# A nanobody against a luciferase-like domain

The surface we are looking at belongs to a luciferase-like domain-containing protein from Actinomycetes. Our binder, a nanobody, covers one largely nonpolar face of a helix, along with a neighboring strand and the tail of the chain.

Here is the target: MPLPSAPLRKLGFLTIGLFDETDPRRGHESTLEIIQLGEHSEGPGERLWYGGGSLGSARWAGEHGMNFLISSVVKAEGGTDFADIQQSHIHAFRAAHPDGERARVSQGLVVIPTDSATADQRARYEEYAAKRLPRTTTPQGPAGLLFSPDFVGTANEIAERLYDHAAFREVDEVAFALPFTFEHDDYVQILTDIATALGPALGWRP

And here is the starting nanobody: EVQLVESGGGLVQAGGSLRLSCVASGILLENQFLAWYRQPPGNERDWVATIYKSATKYADSVKGRFTVSRDNAKNTLYLQMNSLEPEDTATYYCWDLFTNIWGQGTLVTVSS

Co-folded model of the target and the binder:
């Protein structure tokens, strides 16, 4: 198994949300909470973050000297391997960026650690991932969108899968996308396991 | 500037209680993912409790004895510690996951 190229320096959190009209505070508030990586790390003179899911948007962000958030939903653009597509976006962004390889990139990922999950939570998370599995290998809709796999499992299982992820090897920052349809008890369990198990397994220290 | 400041630590006899506070400035705690950690003398920081919205989670070693809560009007996170044991002696820290900011810590000493 190949070793990771660098310890993970930063964690960010992103709501990948369909707008929830029945609870706009929940969806809206979660989005504000999750864009903390950019706001916290942007002091005077720091660059703006641009989120994108295509080669064109990666190049555009690079040409404008921005920081880049690689989307967990991408245009396939002729590819079928999600990790290779994300990797190509990183390469296009950095090639166009004046800072080159030093340009900051955060990788959008969907992780659902189960280390402290109840049996009921694990079953619901596995069902969630299973329903979404076809979207991860077959482009969806007229735009040809391909979705990140939902990495469900223990922190160690997720870390092993990320060590093999072509795009993960290129970054030292990630933005975890949280399912917006879960309950608050699920979020507390998931985020606690990220903080206490998965993050450390990826070399992140709070 | 975001800051977290803990208070309420001190010396207490085994079996006693303390309430720790963590006051935030520069952000509203209501929508943050907040935790208490503790660092026993000579040891690594250990997770104690987590709160997000109204949902809470506790380390097994404190479950049933500690309660985490948040007062949004005071922008303050609390840790109510009951039935304290000498093993609870540590510096207690509050932490916000989304900003990755720690407080400076407050020392709790539980005498036997």

Numbering runs sequentially along each chain, with no antibody scheme. The binder's CDR2 sits at one end of the helix, by target H184 and V188. CDR3 covers target L191 and A195 farther along, F13 on the strand, and W204 and P206 in the tail.

Every structure and outcome here is computed, with a modelled interface score, rather than an experiment, deciding each verdict. We compare each mutant with the template, meaning the best design so far.

## CDR1 and the hydrophobic patch under CDR3

We begin with Q32S, at a CDR1 glutamine that has no steady contact with the target. The mutation is predicted to be helpful, and it enters the template. Serine finds no steady partner either, so the contacts do not explain the gain.

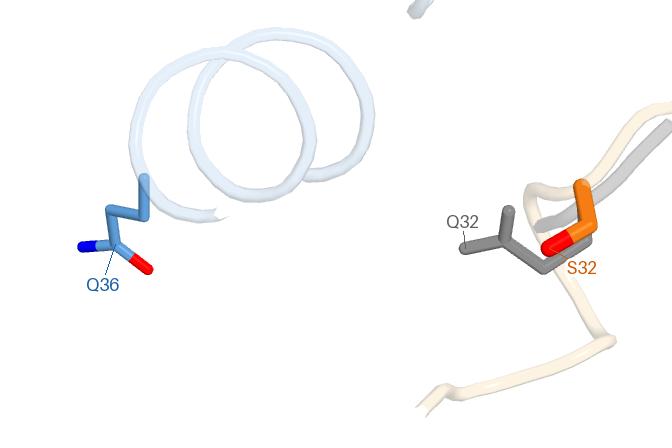
Q32S is shown near target Q36, with the old side chain gray, the new one orange and the target blue. Dashes in these pictures mark polar contacts in a single prediction; the text follows the consensus of the predictions, so the two can differ.

Next comes A55S+L97F. Binder A55 rests on target H184, D185 and V188, and binder L97 on target F13 and L191. The pair is predicted to be harmless, but no better, so the template stays. Serine adds hydrogen bonds to D185, and phenylalanine extends to target L11, I194 and W204, while binder F33 loses target T192. Extra contacts need not improve a design.

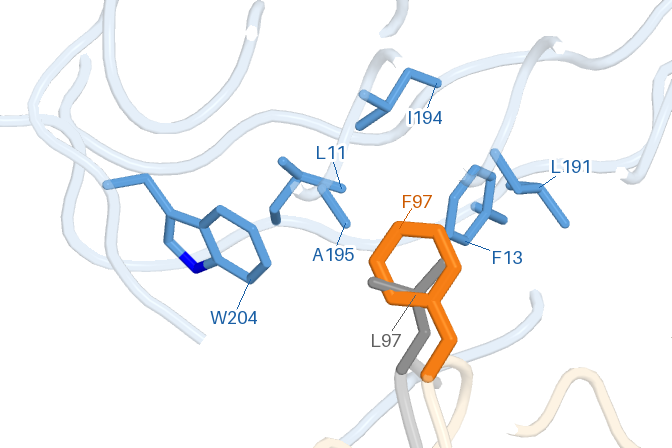
L97F is shown among target L11, F13, L191, I194 and W204.

N31K+L97F replaces that same leucine together with a CDR1 asparagine that has no steady partner. This mutant scores below the template. The ring keeps the leucine's contacts and adds target I194, A195 and W204, while the lysine stays free. Nothing in those contacts accounts for the drop.

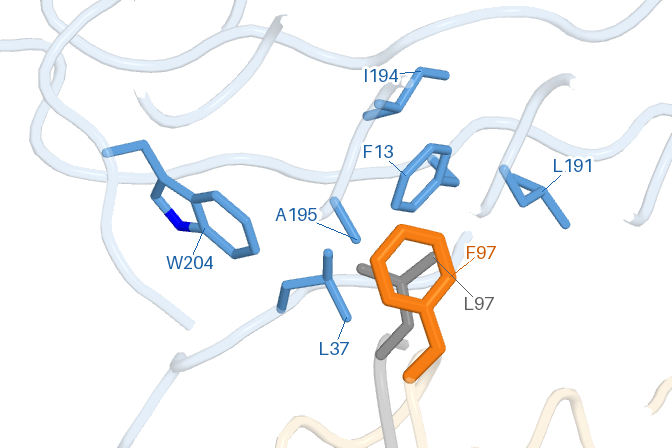
L97F appears with target F13, L191, I194, A195 and W204.

## CDR2 at the end of the helix

K53G removes a binder side chain that lies against target H184. The mutation is computed to be unfavorable. Glycine only grazes the histidine, and although binder Y52 now reaches it, binder F98 loses target L191. The lysine's long stem probably supplies useful packing, and glycine may also loosen the loop.

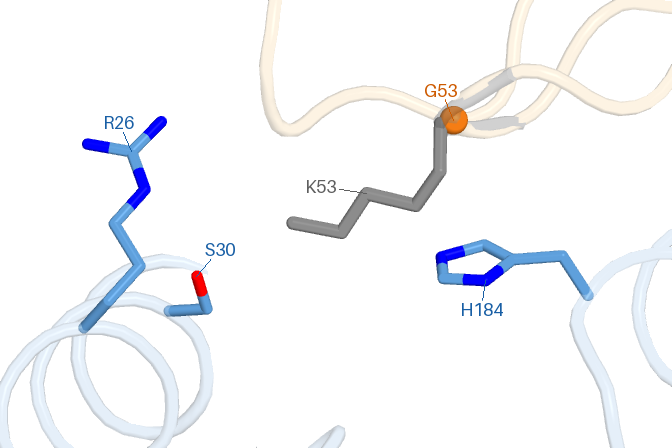
K53G is shown with target R26, S30 and H184.

Now take K53G+A55S, which changes both binder residues resting on target H184. It scores far below the template. Glycine again leaves Y52 to cover the histidine, and serine hydrogen-bonds to target D185. Since the fall is larger than with K53G alone, the serine seems to add a cost of its own.

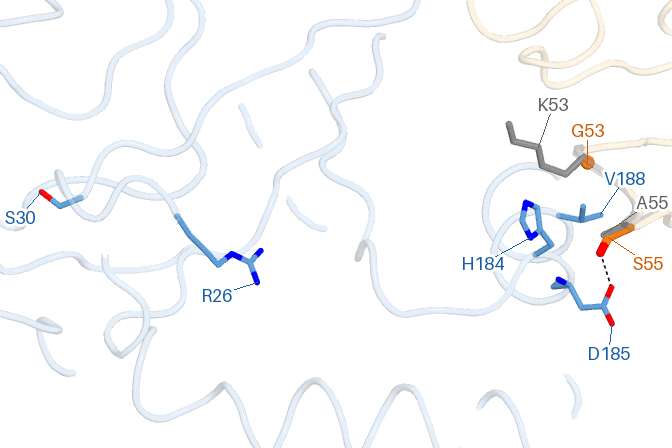
K53G+A55S is shown with target H184, D185 and V188.

## Along the helix face

E30R+L97F reverses a CDR1 charge that has no steady target contact, and again replaces the leucine on target F13 and L191. The mutant scores about level with the template, which we keep. Arginine finds no partner. The ring adds target A195, but binder F33 loses T192 and binder F98 loses L191, so gains and losses may cancel.

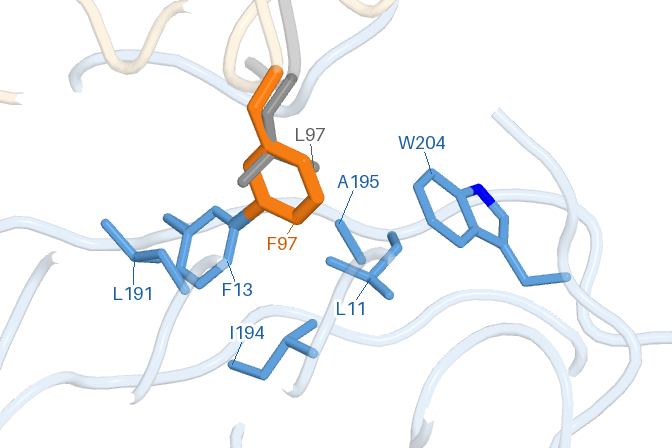
L97F is drawn beside target F13, L191 and A195.

What about A55S alone, at the alanine touching target H184, D185 and V188? It is predicted to be harmful. Serine keeps those contacts and hydrogen-bonds to both backbone and side chain of D185, but perhaps this does not repay stripping water from its hydroxyl. The result also suggests that L97F offsets the serine in their neutral pairing.

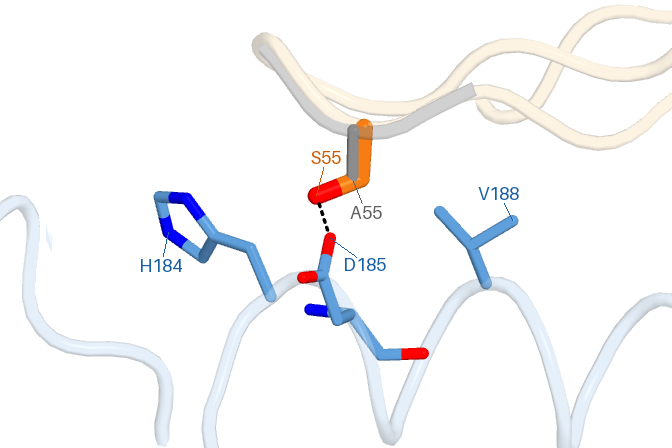
A55S appears against target H184, D185 and V188.

F33A+L97F removes a ring lying on target V188, L191 and T192, and puts one in place of the leucine on F13 and L191. This is a better predicted binder, and both mutations join the template. Binder A33 just brushes L191, while F97 covers target F13, L191 and A195. Two rings around L191 may be one too many, although we cannot credit either mutation separately.

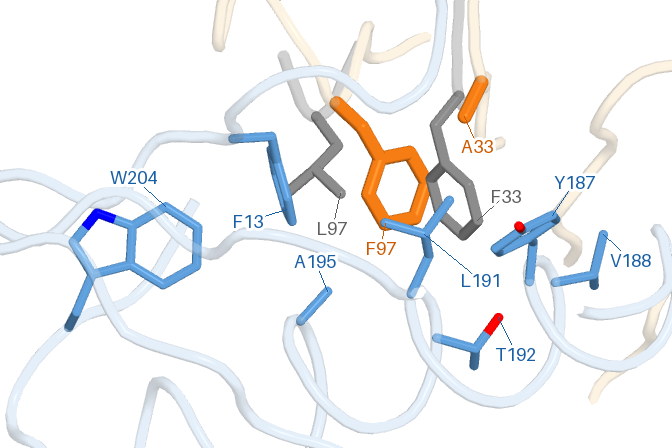
F33A+L97F is shown with target F13, V188, L191, T192 and A195.

From that template we try K57L+F97R. Binder K57 hydrogen-bonds to target S116 and lies across V188 and T192, and F97 occupies the patch just described. The pair is computed to be highly unfavorable, and no reliable pose emerges. Putting a charge among nonpolar residues is a plausible cause, as is losing the hydrogen bond.

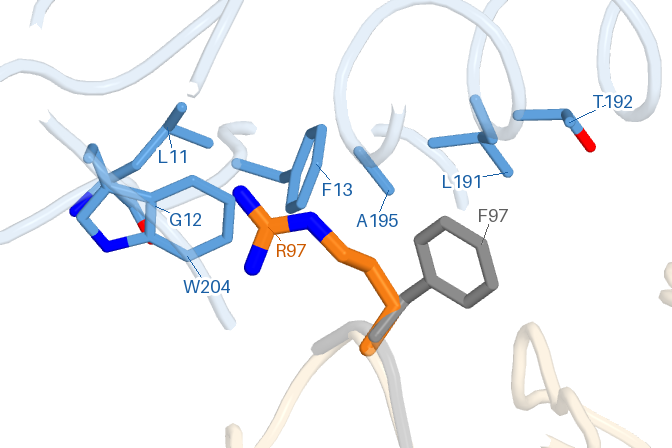
F97R is laid onto the template's pose, near target F13, L191 and A195.

A33W+Y52V enlarges the alanine that brushes target L191 and shrinks the tyrosine resting on target H184 and Y187. We get a far poorer predicted binder, whose placement is too uncertain for us to read contacts. Tryptophan may crowd the helix now that F97 is present, but this mutant cannot separate the two mutations.

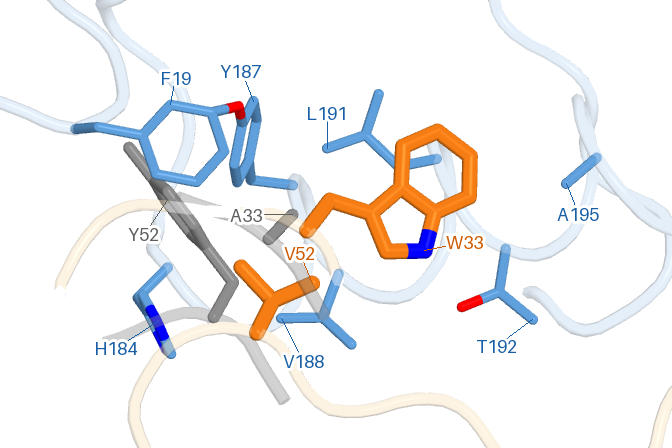
A33W+Y52V is drawn with target H184, Y187, V188 and L191.

## The two ends of the interface

K53Q+W95F changes the lysine on target H184 and the tryptophan on target A195, W204 and P206. By the score, the mutant is greatly inferior. The pose shifts, neither new residue holds a steady contact, and binder K57 loses its bond to target S116. Shortening side chains at both ends probably unseats the binder.

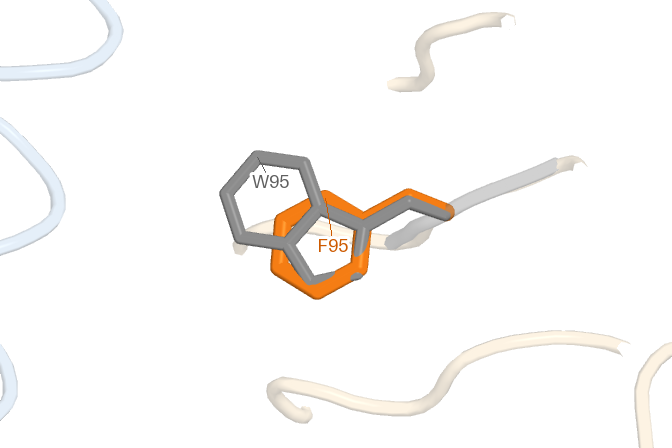
W95F is shown with the old binder laid onto the new pose and no target residue close enough to draw.

K53R+K57R keeps both positive charges, replacing the lysine on target H184 and the one bonded to target S116. It is predicted to be very harmful. The binder adopts a different pose, with R53 only skimming the target. R57 forms a salt bridge with target D115 and hydrogen bonds to N156 and the A197 backbone. Charge alone seems insufficient, and arginine's broader head may fit poorly at one or both original sites.

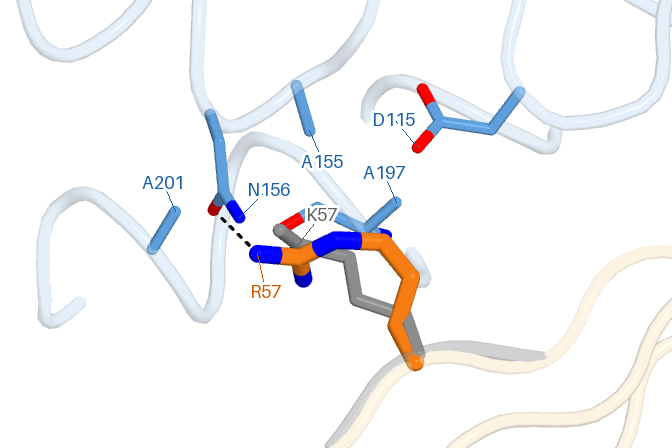
K57R is shown near target D115, N156 and A197, with the old binder laid onto the new pose.

## CDR2 and CDR3 across the helix

In T50I+T56I, two binder threonines become nonpolar. T50 touches target V188 and hydrogen-bonds to T192, whereas T56 hardly reaches V188. The mutant scores far below the template. I50 now meets target L191, I56 stays marginal, and despite new contacts elsewhere, binder K57 loses its bond to S116. Isoleucine cannot supply the hydrogen bond to T192, which may help align the binder.

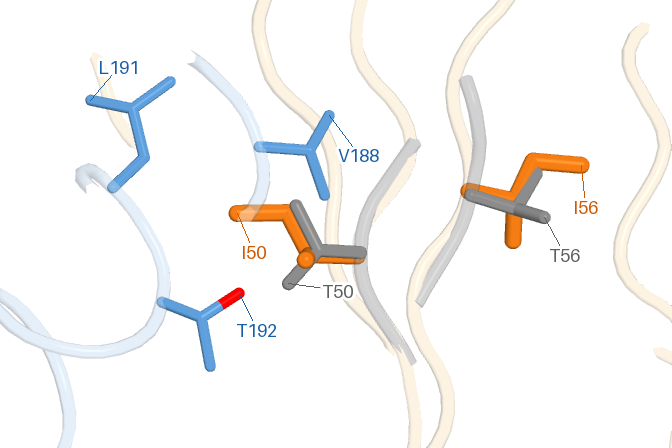
T50I+T56I appears with target V188, L191 and T192.

A55Y+N100F puts rings in place of the alanine against target H184, D185 and V188 and an asparagine that grazes target W204 and P206. This is computed to be strongly unfavorable, with no dependable pose. Tyrosine may be too large for the alanine's niche, though the phenylalanine could contribute too.

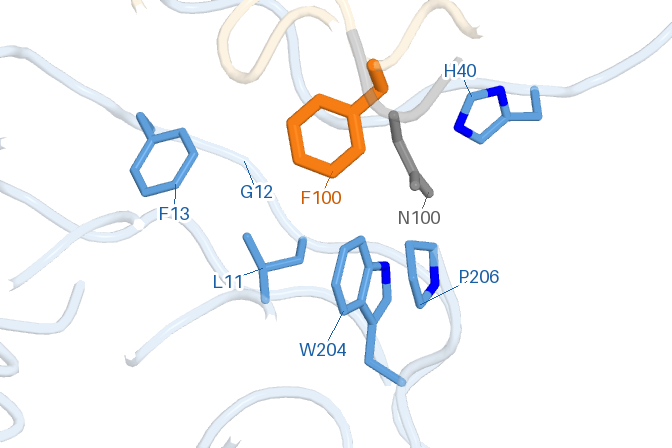
N100F is shown with target F13, H40, W204 and P206.

K53R+F97K changes the lysine on target H184 and the ring on target F13, L191 and A195. The result is a much poorer predicted binder that cannot be placed reliably. Both mutants with a charge at binder position 97 fare badly, suggesting that the patch prefers hydrocarbon, but each carries a second mutation.

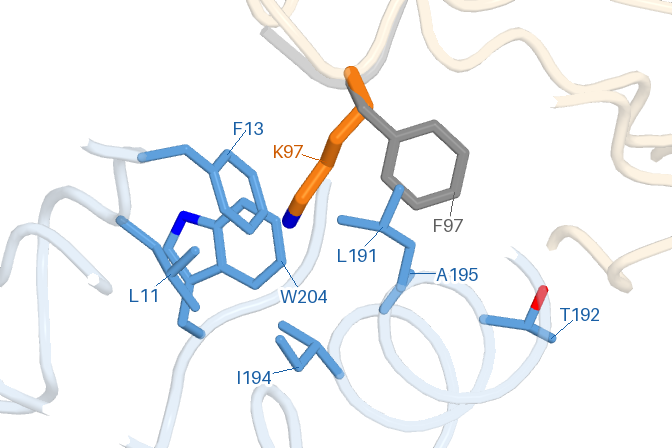
F97K is laid onto the template's pose, among target F13, L191 and A195.

## Around CDR1 and the start of CDR2

N31K+Y52V combines mutations we have met in other company. Binder N31 has no steady partner, and Y52 rests on target H184 and Y187. This mutant scores above the template and replaces it. K31 forms a salt bridge with target D20, V52 touches target F19, Y187 and V188, and binder K53 and F98 also reach F19. The smaller valine may let the binder settle against that loop. Each mutation also occurs in a poorer mutant, so context appears to matter.

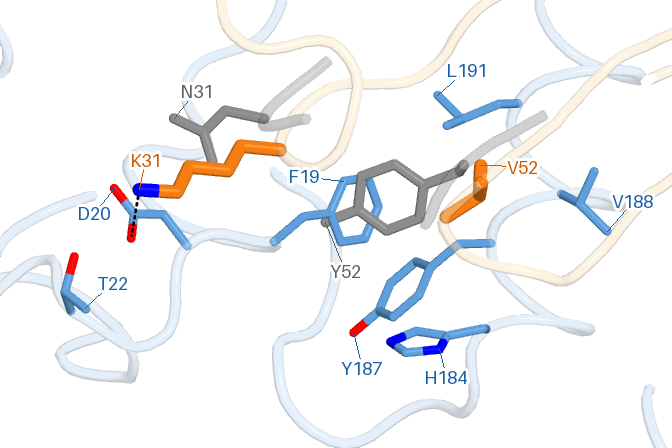
N31K+Y52V is shown with target F19, D20, Y187 and V188.

T50W replaces the threonine that touches target V188 and hydrogen-bonds to T192. It is far inferior by the score, and yields no trustworthy pose. Tryptophan probably overfills the space and, like isoleucine, lacks the threonine's hydroxyl.

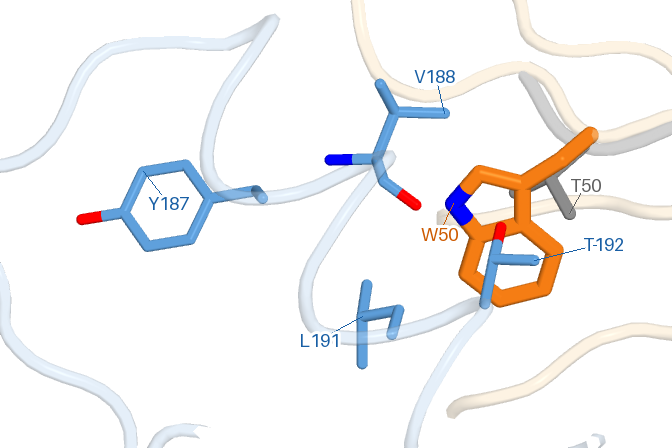
T50W is laid onto the template's pose, beside target Y187, V188, L191 and T192.

## The whole interface

The best design carries N31K+Q32S+F33A+Y52V+L97F. It scores far above the starting nanobody, and its interface is predicted with confidence.

Its sequence is: EVQLVESGGGLVQAGGSLRLSCVASGILLEKSALAWYRQPPGNERDWVATIVKSATKYADSVKGRFTVSRDNAKNTLYLQMNSLEPEDTATYYCWDFFTNIWGQGTLVTVSS

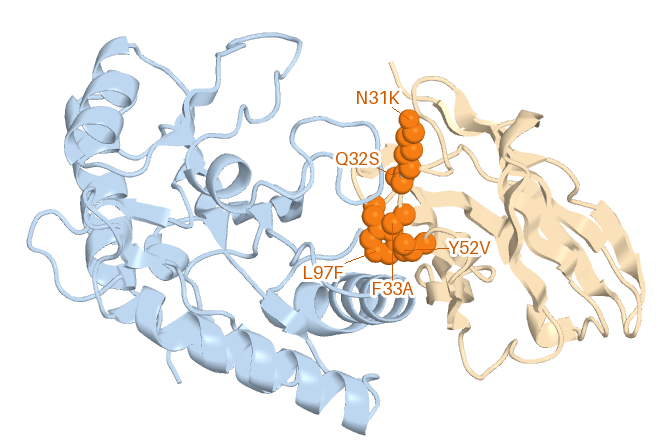
The final complex has the target in pale blue, the binder in pale orange and the mutated side chains as orange spheres.

So what does this target want? The predictions favor nonpolar cover for target F13, L191 and A195, supplied by binder F97 with a small alanine at 33. Binder W95, W102 and Y37 cover the target's tail, and W47 lies on target T192 and T196. At the target's F19 and D20 loop, the favored combination is a compact valine at binder 52 and a lysine at 31.

Along the helix, the predictions favor keeping binder T50 hydrogen-bonded to target T192, a small nonpolar A55, and lysines at 53 and 57 reaching target H184 and S116. They argue against tryptophan at 50, glycine at 53 and serine at 55, even with its added hydrogen bonds. Less certainly, because the evidence comes from paired mutations, they also discourage a positive charge at 97, bulk at 33 or 55, a smaller ring at 95, and arginine at 53 or 57.